Engineer: The target is the bacterial very short patch repair endonuclease, which nicks DNA at T:G mismatches. The site spans helices and loops, with aromatic side chains flanked by lysines and arginines.

The target sequence is MVDVLTSEQRRYNMSRIKGGNTKPELLIRRALHAEGFRYRLHQRDLAGRPDIVLPKYHTVIFVHGCFWHGHDCHLVKKVDTRAEFWQSKLSGNVARDRDAMGALQADGWKVAVVWECALRGTTKRPLRTVTRHLTKYITGGKAAVLDIAGTESPGG

The starting design, a helical minibinder of 66 residues, is SKHKQREQAFQYMYEQALHYLKEDKESYIQMLYQMRNFMMEDEDFKEFREEFLKRINKIIEEALNQ

Backbone model:
């Protein structure tokens, strides 16, 4: 029996996709590549280790999993008040994200955040729309931050 | 107890994975691997790590064999 997703060693070698290379991240990278952008991935010497770095445009992009980054949206099941352990872990993540964005902005970087809920589920936006907002921001945006989340009304 | 707190966190993470499964299997599996990495790295899981890794590994194996 051959398992298409099988080798334990291959799965361990693929372990780096667990913190990066998420499905939402791959969607954005492929869309930007199709638009002709060149970028670097997961540059470790930048605050927050942004998922996508476009040095030519002094722009970084984070593609955040809503669960792990504490986003208040429909994709994330509300945390039970009895789960203080998890609440503490999420608060730490949120604080680290805020600190990283501040540091990047202080160094003159434009920062885009694309939330998972913008790319999947009932609040997702058309990928072409998300891509257009990103490309406009990369090439001519002036705001310090671009935040792209899913639509406000699930199913609507 | 400490174990109960970790069990609650495990169940919460797994319920989130099941929520992703409603949309596609790839997202479910990716969440399971993220859970495993979290429990492998988090110091607060250290005391119970072997138990929780065994459980998540079995869930991952079952998901890959479907």
């Amino acid at each position: 029996m051959v398992d298409v997703l099988t080798s334990e060693q291959r799965r361990y070698n693929m372990s780096r996709i667990k913190g990066g290379n998420t499905k939402p991240e791959l969607l954005i990278r492929r869309a930007l590549h199709a638009e002709g952008f060149r970028y670097r991935l997961h540059q470790r010497d930048l605050a927050g280790r942004p998922d996508i770095v476009l040095p030519k445009y002094h722009t970084v992009i984070f593609v955040h999993g809503c669960f792990w980054h504490g986003h208040d949206c429909h994709l994330v099941k509300k945390v039970d008040t009895r789960a203080e352990f998890w609440q503490s872990k999420l608060s730490g993540n949120v604080a680290r994200d805020r600190d990283a964005m501040g540091a990047l902005q202080a160094d003159g970087w434009k920062v885009a955040v694309v939330w998972e809920c913008a790319l999947r589920g009932t609040t997702k936006r058309p990928l072409r729309t998300v891509t257009r907002h990103l490309t406009k921001y990369i090439t001519g945006g002036k705001a310090a931050v671009l935040d792209i989340a899913g639509t406000e009304s699930p199913g609507g | 107890s400490k174990h109960k707190q970790r069990e609650q966190a495990f169940q919460y993470m797994y319920e989130q994975a099941l929520h992703y499964l409603k949309e596609d299997k790839e997202s479910y599996i990716q969440m399971l691997y993220q859970m495993r990495n979290f429990m492998m790295e988090d110091e607060d899981f250290k005391e119970f790590r072997e138990e929780f890794l065994k459980r998540i590994n079995k869930i991952i194996e079952e998901a890959l064999n479907q």

Analyst: All the structures and binding outcomes here come from computation, and none from measurement. Each mutant is built on the best design so far, the incumbent, and compared with it.

Engineer: Binder R36, in helix 2, has no lasting contact with the target. Say whether R36M raises binding.

Analyst: It doesn't; predicted binding is flat. Methionine finds no steady partner either, so the lost charge probably matters little. The starting design remains the incumbent.

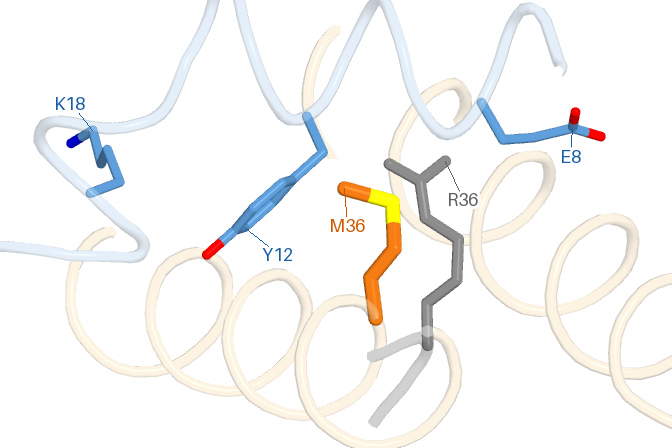
R36M near target E8, Y12 and K18, with the old side chain gray, the new one orange and target residues blue. These views use one predicted model apiece and draw its polar contacts as dashes; only those that persist from model to model count as bonds in the text.

Engineer: M13, in binder helix 1, rests against target F67, W68 and W86. Does M13F represent an improvement?

Analyst: No, modelled binding is neither better nor worse, so M13 stays. Phenylalanine keeps F67 and W68 but loses W86. The binder shifts, its Q5 reaching W86 while its R6 and A9 leave target F85, so gains and losses may cancel.

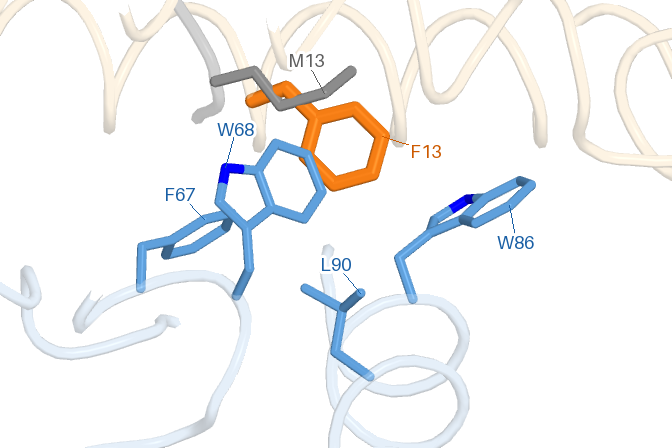
M13F with target F67, W68, W86 and L90.

Engineer: Binder Q5, early in helix 1, lies against target F85. Can I order Q5M without worrying about losing binding?

Analyst: Yes, binding is expected to hold steady. Methionine touches the same ring, apparently no more usefully than glutamine, so the incumbent stands.

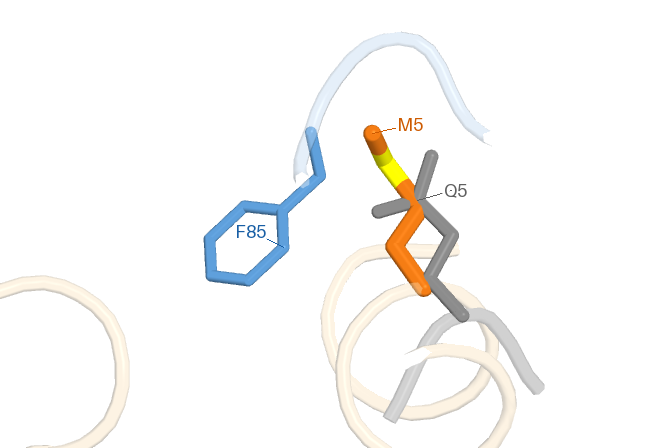
Q5M beside target F85.

Engineer: E23, at the end of binder helix 1, leans on target R120 and forms a salt bridge with it. What would you anticipate from E23L?

Analyst: A predicted improvement, making this the incumbent. Leucine gives up the salt bridge and only grazes target L75, R120 and G121, while binder Y20 loses contact with R120. A nonpolar side chain may suit this edge of the site, but the contacts don't explain the gain.

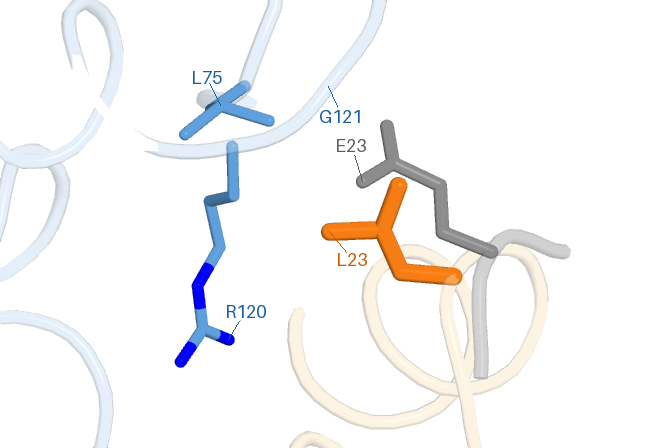
E23L with target L75, R120 and G121.

Engineer: Given that light contact from L23, would L23W outcompete the incumbent?

Analyst: Plausibly not; the predictions look evenly matched, and L23 stays. Tryptophan settles against target L75, R120 and G121, but the binder moves and its H19 loses a hydrogen bond to the backbone of target H74. That may offset the fuller packing.

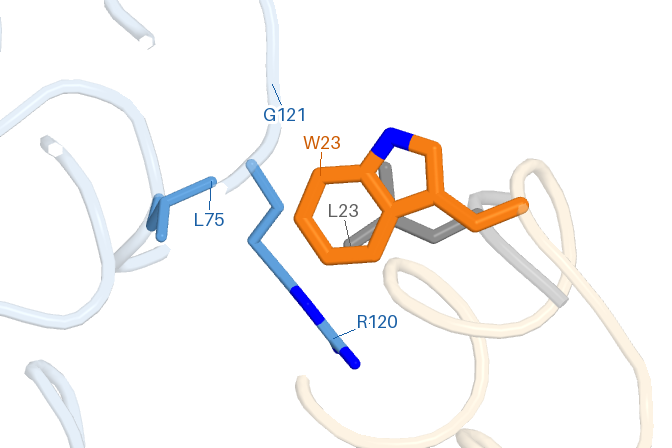
L23W with target L75, R120 and G121.

Engineer: Binder Q16, in helix 1, touches target F67 and hydrogen bonds to the backbone of target L75 and K77. Say whether Q16W raises binding.

Analyst: It doesn't; it lowers predicted binding, so Q16 stays. Tryptophan contacts target F67, L75, V76 and K77 without those hydrogen bonds, and binder Y12 and M13 come away from F67. Glutamine's amide can both donate and accept hydrogen bonds, which likely suits an exposed loop backbone better than a bulky ring does.

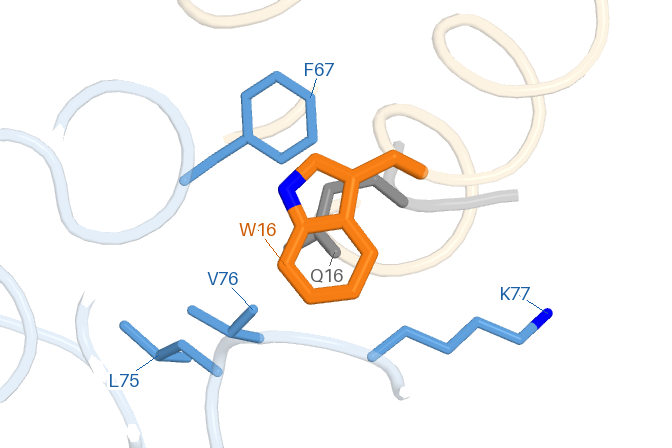
Q16W with target F67, L75, V76 and K77.

Engineer: In binder helix 2, E26 forms a salt bridge with target K23, and Q30 touches target T22. Does E26D+Q30E improve binding?

Analyst: Yes, it is a computed improvement, and both changes carry forward. D26 has no steady partner. E30 touches target I17 and T22, hydrogen bonds to the K23 backbone and forms a salt bridge with R120, though it sits near the like charge of target E116. These contacts make E30 the likelier contributor, but neither change is tested alone.

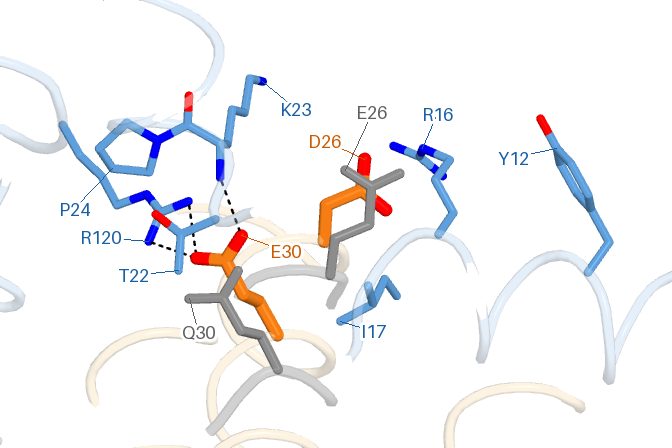
E26D+Q30E with target residues including I17, T22, K23 and R120.

Engineer: Binder E30 now links the target's K23 backbone and R120. Can I order E30K without risking binding?

Analyst: No, predicted binding drops sharply, and E30 stays. Lysine merely brushes target R16, K23 and P24, the hydrogen bond and salt bridge vanish, and the binder shifts. A positive charge is probably unwelcome among these basic residues.

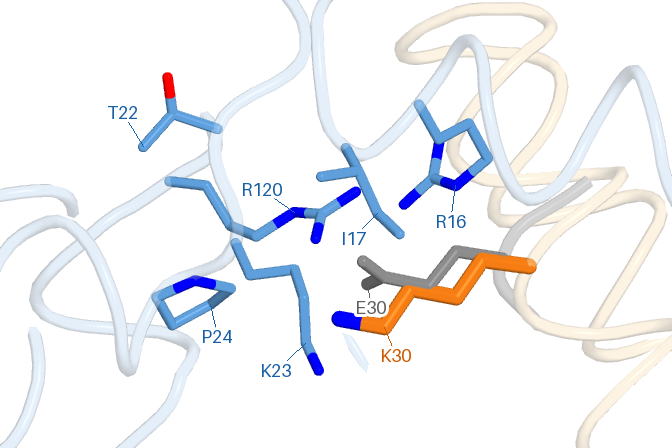
E30K with target residues including R16, K23, P24 and R120.

Engineer: In the incumbent, Y12 of binder helix 1 rests on target V79. What outcome would you expect from Y12I?

Analyst: An improvement in modelled binding, so this mutant becomes the incumbent. Isoleucine contacts target F67 and W86 as well as V79. The binder repositions, bringing its Q5 onto target F85 and its Q8 onto target A83. A compact, branched side chain may let the helix seat better against the aromatic patch.

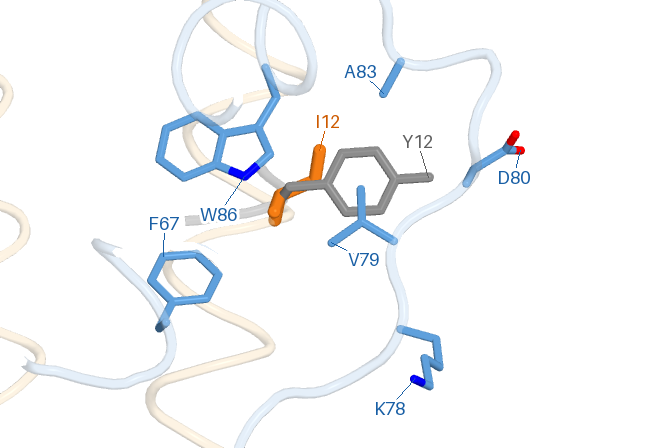
Y12I with target residues including F67, V79, A83 and W86.

Engineer: Binder I12 now touches target F67, V79 and W86, while L64, in helix 3, has no stable target contact. Would I12P+L64I outcompete the incumbent?

Analyst: No, it is predicted to lose by a wide margin, and neither change is kept. P12 retains only W86, and I64 meets target R10. The binder moves, its Q5 and R6 leaving target F85 and its M13 leaving F67. Proline lacks the backbone NH a helix needs, so it is the likelier culprit, though the changes aren't separated.

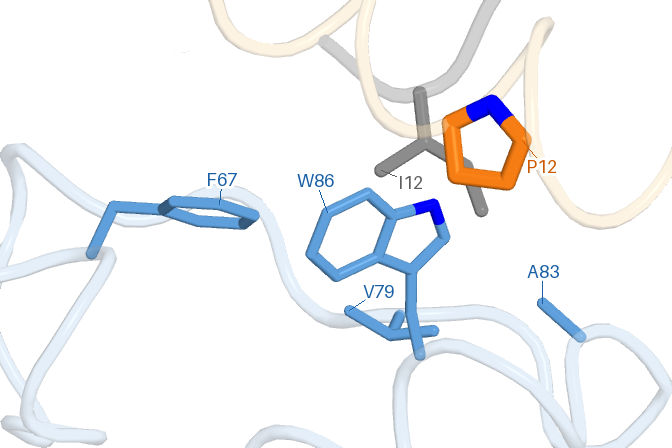
I12P with target F67, V79, A83 and W86.

Engineer: I29, in binder helix 2, makes no regular contact with the target. Say whether I29L raises binding.

Analyst: It doesn't; computed binding is level, and I29 stays. Leucine also lacks a target partner, and binder H19 loses its packing against target L75 at no apparent cost. The swap is probably too mild to matter here.

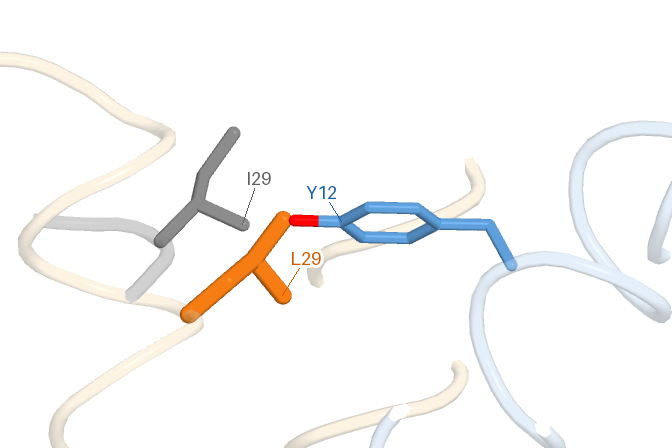
I29L near target Y12.

Engineer: Binder M13 still sits against target F67, W68 and W86. Is M13V an improvement?

Analyst: No, predicted binding is about the same, so M13 remains. Valine reaches the same rings, and binder D42 adds packing against target K89. With phenylalanine also tolerated earlier, this position seems to accept hydrophobic side chains of several sizes.

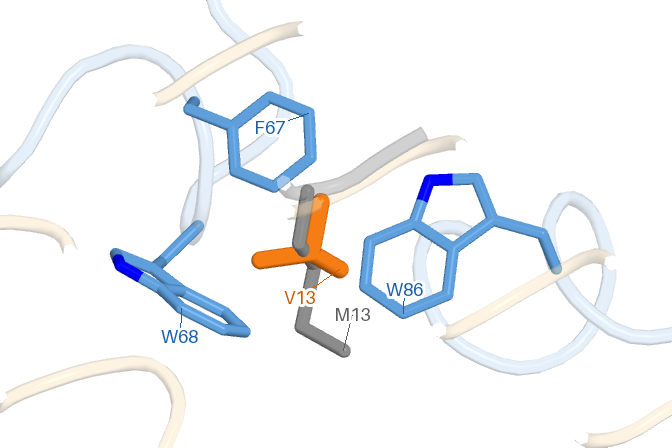
M13V with target F67, W68 and W86.

Engineer: H19, in binder helix 1, hydrogen bonds to the backbone of target H74 and lies against target L75 and K77. Can I safely order H19Y?

Analyst: Yes, modelled binding holds steady, though the incumbent keeps H19. Tyrosine reproduces those contacts, suggesting either polar ring can serve. Elsewhere, binder Y33 gains a hydrogen bond to target N13, while binder E15 leaves K77.

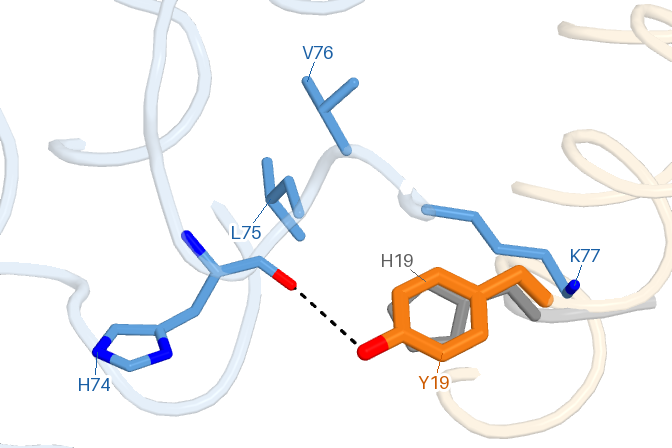
H19Y with target H74, L75, V76 and K77.

Engineer: Binder R36 still has no steady partner, and F45, in a binder loop, touches target F85. What would you anticipate from R36H+F45W?

Analyst: Essentially no change in predicted binding, so neither is adopted. H36 finds no lasting contact, W45 stays on F85, and binder S27 loses its packing against target R120. The larger ring seems to reach nothing new.

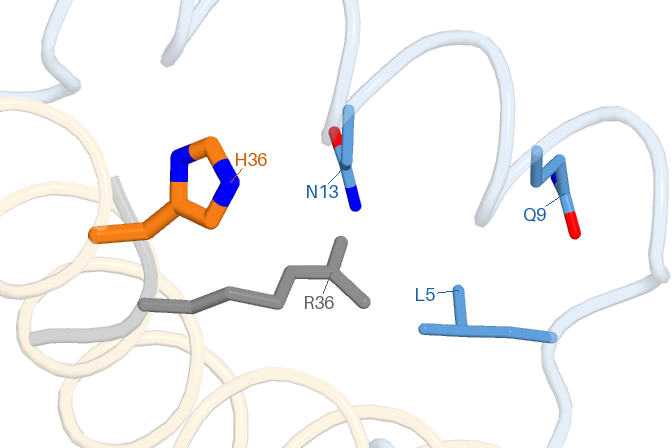
R36H near target L5, Q9 and N13.

Engineer: M35, in binder helix 2, only skims target W68. Would M35I outcompete the incumbent?

Analyst: Plausibly not; they are computed to be evenly matched, and M35 stays. Isoleucine sits more firmly against W68, but binder M13, M31, Q34 and F38 already contact that ring, perhaps leaving little to gain.

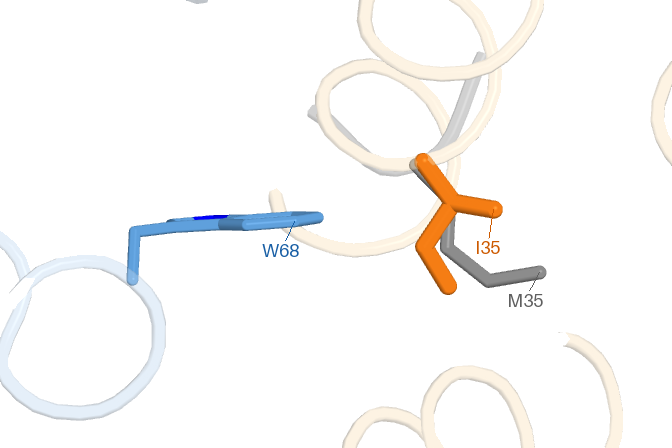
M35I beside target W68.

Engineer: N37, on the same helix, lightly brushes target R16 and G19. Say whether N37Y raises binding.

Analyst: It doesn't; the prediction is flat, so N37 is retained. Tyrosine lies against target I17 and K18, but contact at this margin may be too exposed to contribute much.

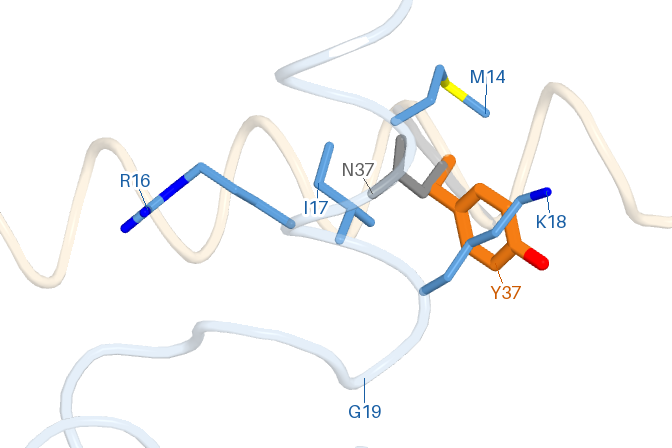
N37Y with target M14, R16, I17, K18 and G19.

Engineer: Binder Q16 still touches target F67 and bonds to the backbone of target L75 and K77. Does Q16H represent an improvement?

Analyst: No, a predicted regression, and Q16 stays. Histidine keeps F67 but loses the backbone bonds. Binder H19 also parts from target H74 and L75, and binder E15 from K77. As with tryptophan, the likely problem is that a ring cannot match the reach and geometry of glutamine's amide.

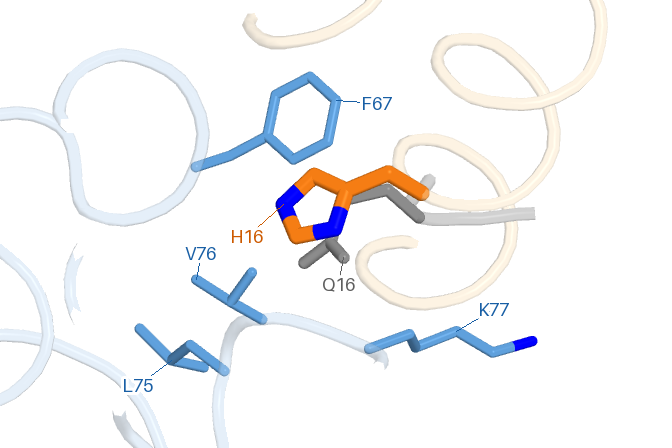
Q16H with target F67, L75, V76 and K77.

Engineer: Binder Q5 rests on target F85, and N57, in helix 3, has no consistent target contact. Can I order Q5E+N57E without losing binding?

Analyst: Yes, binding is expected to hold, and the incumbent stands. E5 keeps F85, while E57 remains unengaged. The binder shifts, and its D26 forms a salt bridge with target R10, but its K25 also meets that arginine. Attraction and repulsion may balance.

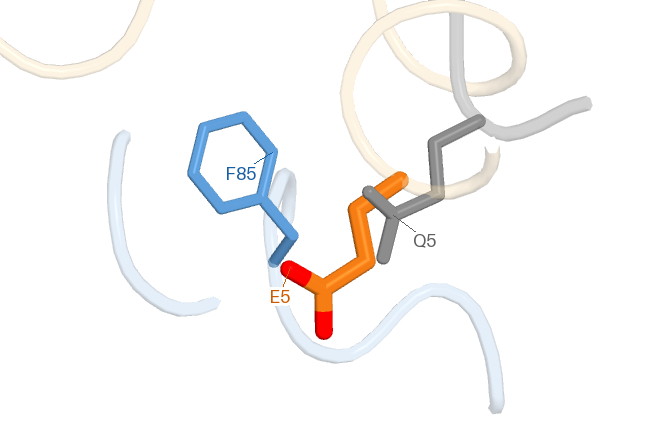
Q5E, from Q5E+N57E, beside target F85.

Engineer: If you tried Q5E alone, at that same contact with target F85, what would you anticipate?

Analyst: Essentially no change in computed binding, so Q5 stays. E5 touches F85, and the binder again shifts to bring its K25 and D26 to target R10, so that movement doesn't require N57E. Glutamine, methionine and glutamate may all serve because each offers the ring a similar stretch of hydrocarbon.

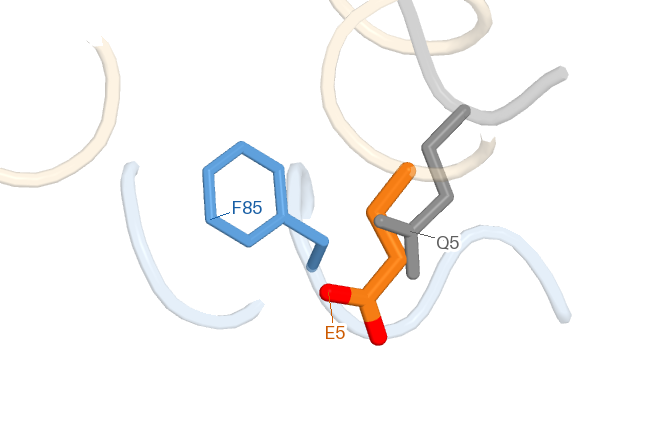
Q5E alone beside target F85.

Engineer: Which design is best overall?

Analyst: The incumbent carrying Y12I+E23L+E26D+Q30E. It is predicted to bind far better than the starting design, and its interface is modelled with confidence.

Its sequence is SKHKQREQAFQIMYEQALHYLKLDKDSYIEMLYQMRNFMMEDEDFKEFREEFLKRINKIIEEALNQ

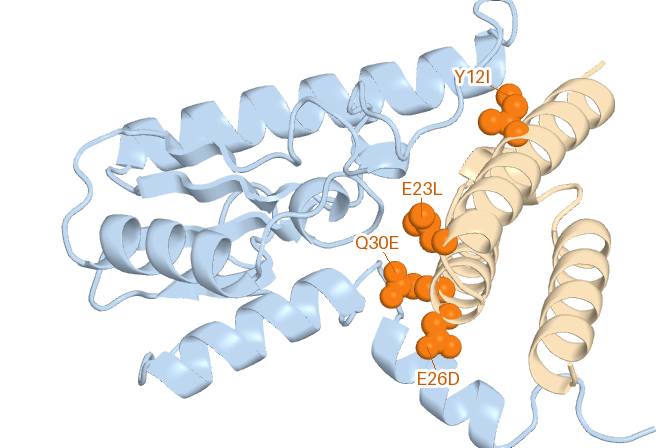
The final complex, with the target pale blue, the binder pale orange and the side chains that differ from the start as orange spheres.

Engineer: What does this target want from a binder?

Analyst: The predictions favor hydrophobic cover for target F67, W68 and W86, supplied by binder I12, M13, M31 and F38, with Q34 hydrogen bonding to W68. Position 12 does better with isoleucine than tyrosine, while 13 accepts methionine, valine or phenylalanine. Binder Q5, R6, A9, D44 and F45 surround target F85.

Around that core, they favor well-placed polar groups. Binder position 16 needs glutamine, among the residues tried, to bond with the backbone of target L75 and K77, and 19 takes histidine or tyrosine for the backbone of target H74. Glutamate at binder 30 engages target K23 and R120, while leucine beats glutamate at binder 23. Binder Y20 and S27 hydrogen bond to target E116 and R120 respectively, and binder D42 and D44 pair with target K89, though no mutant tests those positions.

They argue against tryptophan or histidine at 16, lysine at 30 and probably proline within helix 1. Extra contact alone, as with L23W, M35I or N37Y, brings no predicted gain.